A minibinder against an Rrf2 family transcriptional regulator

The starting design is a helical minibinder of 70 residues, set against an Rrf2 family transcriptional regulator from Chitinophagaceae. Its second helix lies across the target's K5, Y9 and M37 to F42. The following loop reaches target D30, R34 and M37, and the fourth helix rests on target H41 and F42. All structures and changes in binding described here are computed, not measured.

Target: MIFSKSSGYAIRAILYLALINNEKSKVRVDDISRELMVPKHFLSKVLKKLVKKGVLDSTKGPYGGFSLNKETLSITLFDLVALTNGELQFDNCVLRLKKCNPSHPCPLHEKMVSFKQDLQRTLMNTSIGDLLNPEQPEFIKSIATI

Starting design: GVEAVIALARSLSDDDFHRLFAALEFKRDGREPASPRGREIQQIFRPFSPAELERLVAAFIEILEERERQ

The predicted pose of the binder on its target:
Amino acid sequence: MIFSKSSGYAIRAILYLALINNEKSKVRVDDISRELMVPKHFLSKVLKKLVKKGVLDSTKGPYGGFSLNKETLSITLFDLVALTNGELQFDNCVLRLKKCNPSHPCPLHEKMVSFKQDLQRTLMNTSIGDLLNPEQPEFIKSIATI
Amino acid sequence: GVEAVIALARSLSDDDFHRLFAALEFKRDGREPASPRGREIQQIFRPFSPAELERLVAAFIEILEERERQ
């Protein structure tokens, strides 16, 4: 797993909010949970953290909910993972040793370091908005349940 | 019964557990999932009383928290 569940659901929730933004700018957690089939118990924690970190806005009241702000779609995937307390899942050696040991590296150590660096660079250069490519409609459909 | 559903929940992948938990929350709240597949999953909870549904929600919260610690 490259992303934690929190990071993955954060990405999916933001993409969903962006997809329906022309119709409904403020969306209740209940509706997001309903469309994504993610428990409200878990999703509420994730969305509240995104608001606390300035990635989303929230508005109280019967017409309130979660909404995009100016910064939402420009956040990089790397920063989003960090904000959701996720880590990229490369801390373990691929040979199942407890941790890679720089003093006695396994034979794949240098290749895995290079791979991790390339992945981190990719995530640093990819914003959430970049995922909303209209030329990839099957990905767009996979975000929402229709 | 209740214990059988809890055992099922513990055996599921994270993704399937989350879908099952969402369906449970909607059943407790008297609402339906948006998709036909979600509504199909919700049928698992049809035989349970409101009290049993609350017990299932409490158990699922414990399972979720255990999975988050791993």

Each candidate is made from, and compared with, the best design so far, called the parent. Edited positions always belong to the binder.

1. The edits are V to M at position 2, away from the interface, and R to M at position 31, a loop residue salt-bridged to target D30. The predicted binding verdict is favorable, and both are carried forward. M31 packs against target D30, and binder F26 gains target M37. That salt bridge seems dispensable, though neither edit can be credited alone.

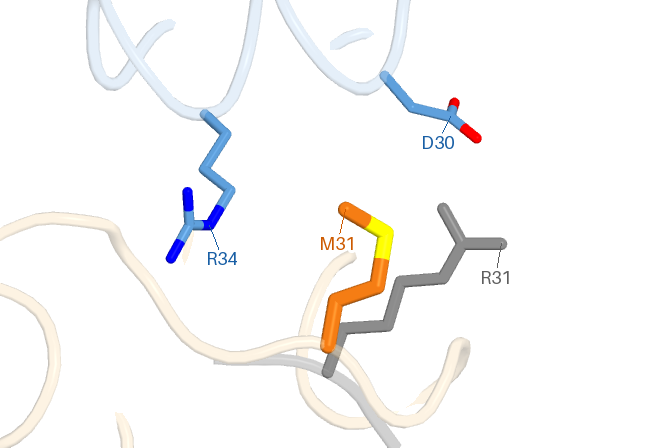
R to M at position 31 beside target D30 and R34, with the old side chain gray, the new one orange and target residues blue. Only one of the repeated predictions is pictured each time, with dashes for its possible hydrogen bonds; the discussion ignores those that don't recur across predictions.

2. R to I at position 37, which has no steady target contact, accompanies I to E at position 61, which packs against target H41. The binder is expected to show a large loss in affinity. I37 only grazes target I146, while E61 and binder F21 both lose target H41. Removing nonpolar cover from that ring is a plausible cause.

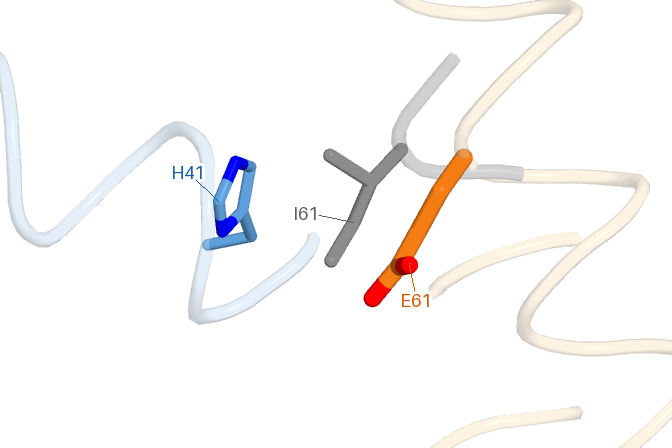
I to E at position 61, with target H41.

3. E to D at position 25 shortens a residue that lies against target P39 and K40 and hydrogen-bonds to the backbone of K40 and H41. The computed call on binding is unfavorable. D25 keeps only the bond to K40. Since the charge is unchanged, reach probably matters.

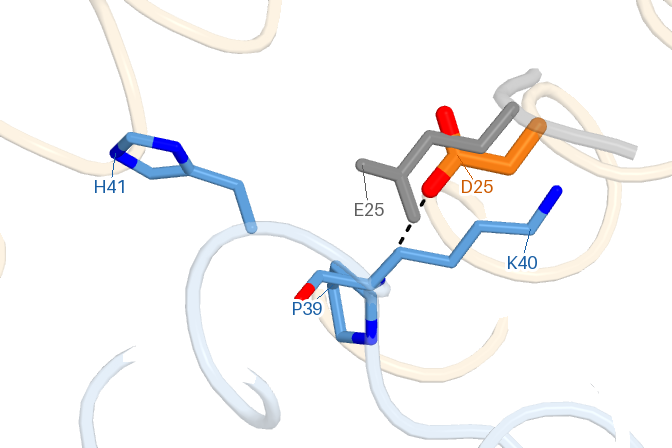
E to D at position 25, with target P39, K40 and H41.

4. H to W at position 18 comes with A to Y at position 34. The histidine touches target K5, P39 and F42 and hydrogen-bonds to Y9; the alanine touches target R34. Together the edits yield a binder predicted to be about equivalent to the parent, which stays. W18 adds target S6 and V38 but gives up the hydrogen bond, and Y34 bonds to target D31. Binder F21 and L64 lose their hold on target H41 and F42, so gains and losses may cancel.

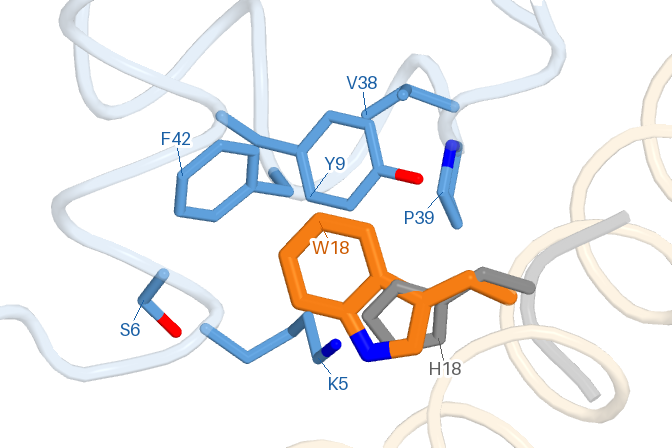
H to W at position 18, with target K5, S6, Y9, V38, P39 and F42.

5. D to N at position 15 alters a salt-bridge partner of target K5, and P to D at position 33 replaces a loop proline resting on target M37. The predicted verdict is strongly unfavorable. N15 still hydrogen-bonds to K5, but D33 hardly reaches the target, and binder E32 loses its backbone bond to target R34. Both the weaker charge pairing and a loosened loop could contribute.

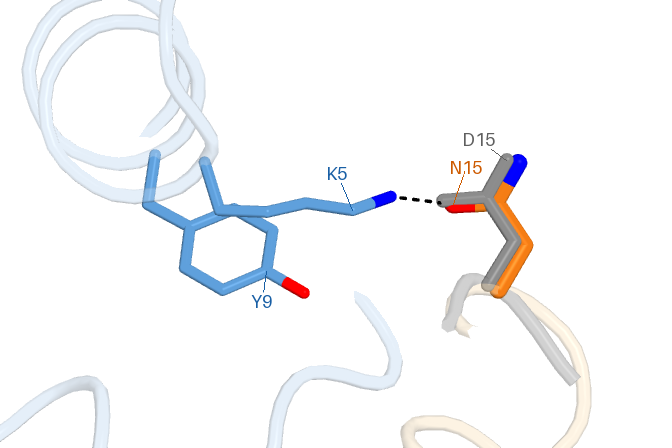
D to N at position 15, with target K5 and Y9.

6. The edits are R to W at position 19, which contacts target M37, and I to S at position 61, against target H41. Modelled affinity falls far below the parent's. W19 retains M37, but S61 only brushes H41, and binder E25 loses its bond to that residue's backbone. As in candidate 2, a polar residue at 61 is suspect, though not isolated.

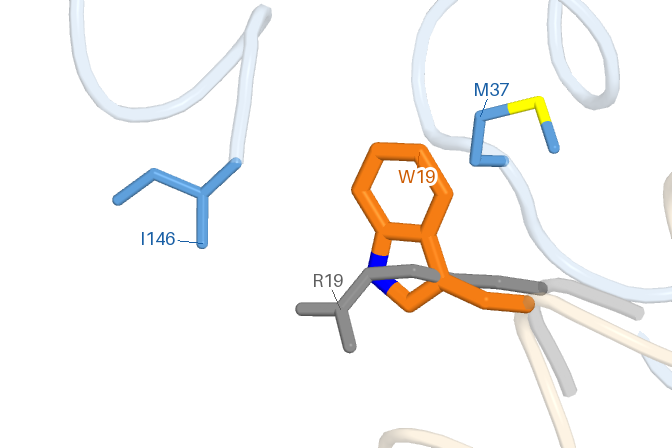
R to W at position 19, with target M37 and I146.

7. M to R at position 31 restores arginine beside target D30, while L to D at position 64 replaces a leucine lying on target F42. The computed call is favorable, and this becomes the parent. R31 bridges target D30 and D31, despite the like charge of nearby R34. D64 makes only slight contact, and target K5 switches its salt bridge from binder D15 to D14. The added charge pairing may help, but the edits cannot be separated.

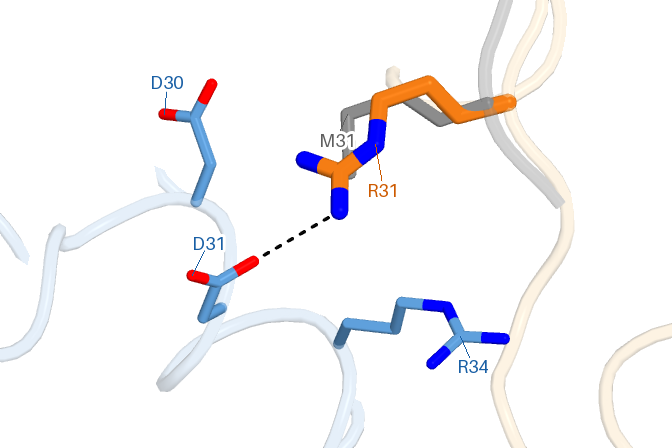
M to R at position 31, with target D30, D31 and R34.

8. F to I at position 26 replaces a ring lying against target S33 and R34. The edit yields a predicted tighter binder and is carried forward. I26 keeps only R34, but binder A34 gains a backbone-to-backbone hydrogen bond with that residue and touches target E35. The smaller side chain may let the loop settle closer.

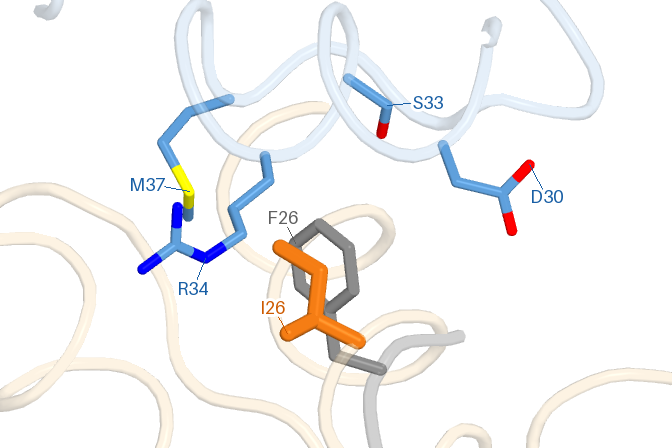
F to I at position 26, with target D30, S33, R34 and M37.

9. R to W at position 31 changes the residue now bridging target D31, and E to N at position 65 changes one that grazes target H41 and K45. The predicted verdict is strongly unfavorable. Neither new residue holds a steady contact, the pose shifts, and binder A34 no longer packs on target R34. Since methionine served at 31, the lost charge alone is an unlikely explanation; the bulky ring or the second edit may be responsible.

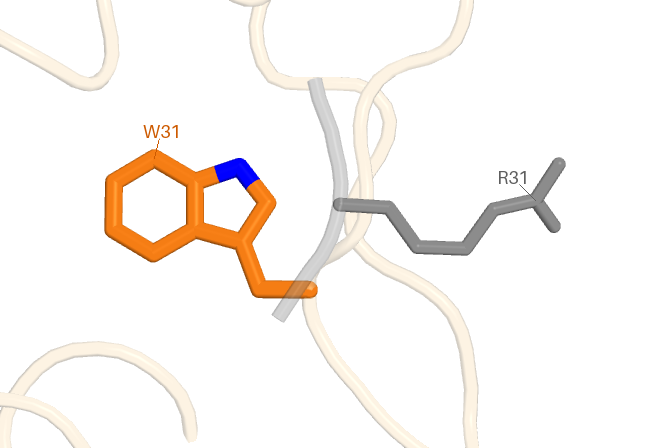
R to W at position 31, with the old binder laid onto the new pose and no target residue close enough to draw.

10. E to M at position 25, the partner of the target's K40 and H41 backbone, joins D to E at position 29, salt-bridged to target K40. A large loss in affinity is expected. E29 keeps its bridge, but M25 has no steady contact, and binder I61 and E68 lose target H41 and F42. The likely cause is that methionine cannot replace the carboxylate's hydrogen bonds.

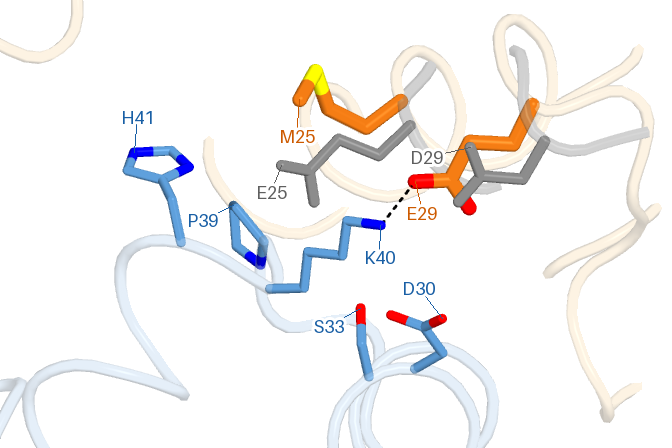
E to M at position 25 and D to E at position 29, with target D30, S33, P39, K40 and H41.

11. A to G at position 22, nestled against target M37, V38 and P39, is paired with E to M at position 25, which bonds to the target backbone. The computed call is strongly unfavorable. No reliable placement emerges, so contacts cannot explain the result. Glycine removes a methyl group and tends to weaken helices, which may compound the loss of the glutamate.

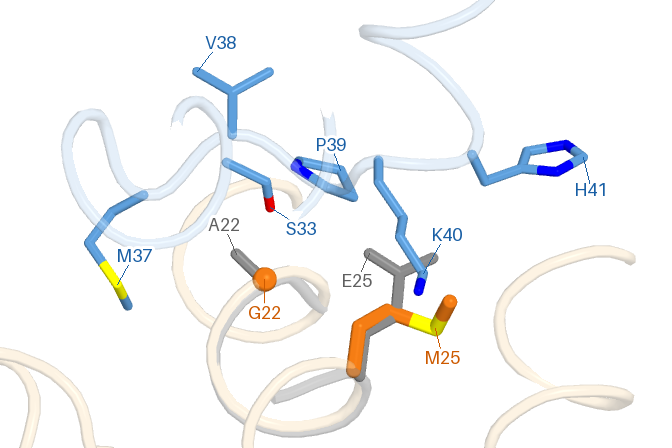
E to M at position 25 and A to G at position 22, laid onto the parent's pose, with target S33 and M37 to H41.

12. P to Y at position 33 replaces the proline on target M37. This yields a far looser binder in the prediction. The pose is too uncertain to read, but a large ring probably supplies neither proline's compact fit nor its restraint on the loop.

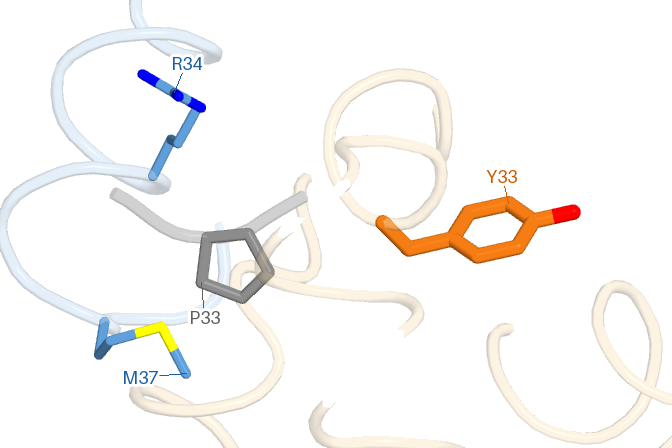
P to Y at position 33, laid onto the parent's pose, with target R34 and M37.

13. The edits are E to A at position 32, whose backbone bonds to target R34, and D to N at position 64, at the fringe of target H41 and F42. The predicted verdict is unfavorable. A32 preserves the backbone bond and N64 still skims H41. However, target K5 trades binder D14 and E68 for D15, and E68 leaves target F42. Removing two acids may weaken attraction to this lysine-rich surface.

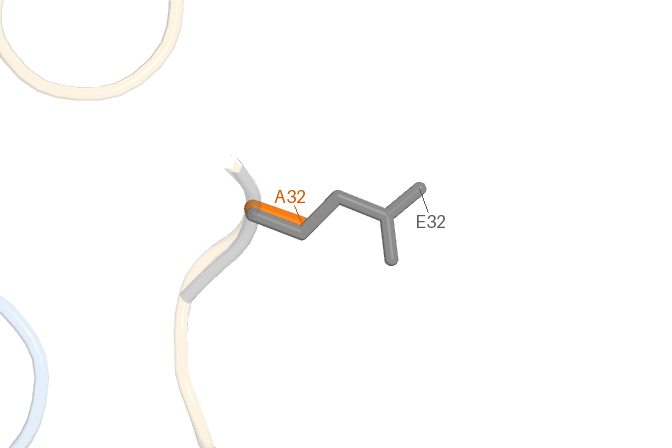
E to A at position 32, with no target residue close enough to draw.

14. E to I at position 25 changes only the glutamate bonded to the backbone of target K40 and H41. Modelled affinity drops far below the parent's. I25 touches K40 but forms neither bond, and the fourth helix loses its packing on target H41 and F42. Nonpolar contact evidently cannot substitute for a hydrogen-bond acceptor here.

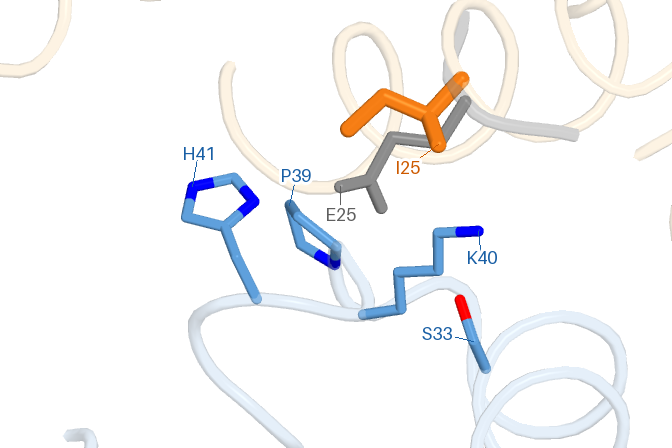
E to I at position 25, with target S33, P39, K40 and H41.

15. E to G at position 32 and P to G at position 33 alter the loop where it meets target R34 and M37. The computed call is strongly unfavorable. No dependable pose is found; adjacent glycines plausibly leave the loop too flexible.

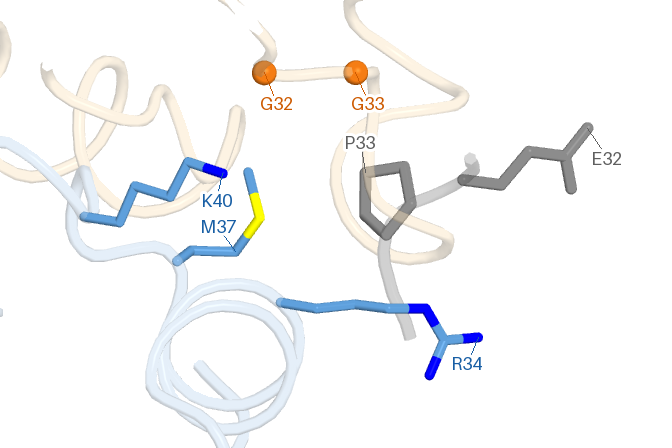
P to G at position 33 and E to G at position 32, laid onto the parent's pose, with target R34, M37 and K40.

16. P to E at position 33, on target M37, accompanies E to R at position 68, which bridges target K5 and touches F42. The pair yields a predicted much looser binder. R68 keeps F42 but loses the bridge, E33 loses M37, and both of the loop's backbone bonds to target R34 disappear. Loop disruption and charge reversal probably both count.

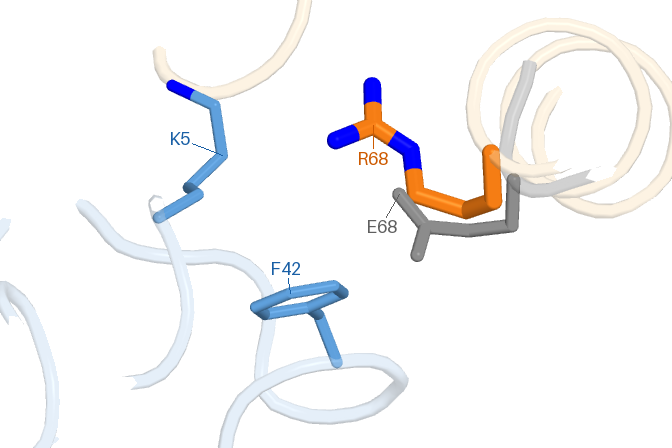
E to R at position 68, with target K5 and F42.

The best design is candidate 8, predicted to bind far better than the start, with a confidently modelled interface. It carries V to M at position 2, F to I at position 26 and L to D at position 64.

Final design: GMEAVIALARSLSDDDFHRLFAALEIKRDGREPASPRGREIQQIFRPFSPAELERLVAAFIEIDEERERQ

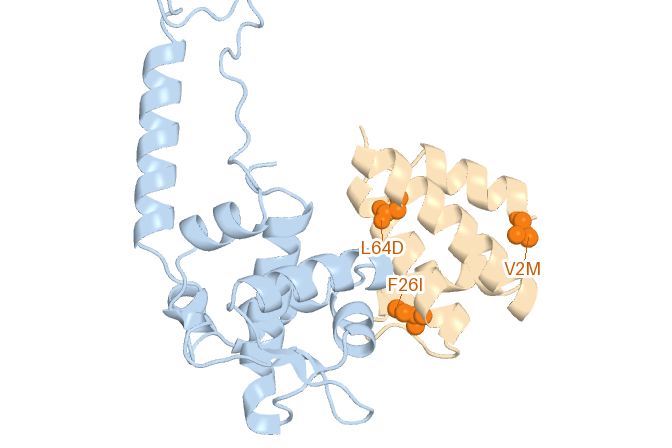
The final complex, with the target pale blue, the binder pale orange and side chains that differ from the start as orange spheres.

The predictions favor glutamate at binder position 25, long enough to hydrogen-bond to the backbone of both target K40 and H41; shorter or nonpolar residues fare worse. They favor proline at 33 against target M37, and isoleucine over phenylalanine at 26, with the loop backbone bonded to target R34. Binder H18, F21 and A22 cover the surface around target P39.

Evidence from paired edits is less certain. It favors a nonpolar residue at 61 against target H41, acids at 64 and at 68, the latter paired with target K5, and arginine or methionine at 31 near target D30. It argues against tryptophan at 31 and against glycine at 22 or in the contacting loop.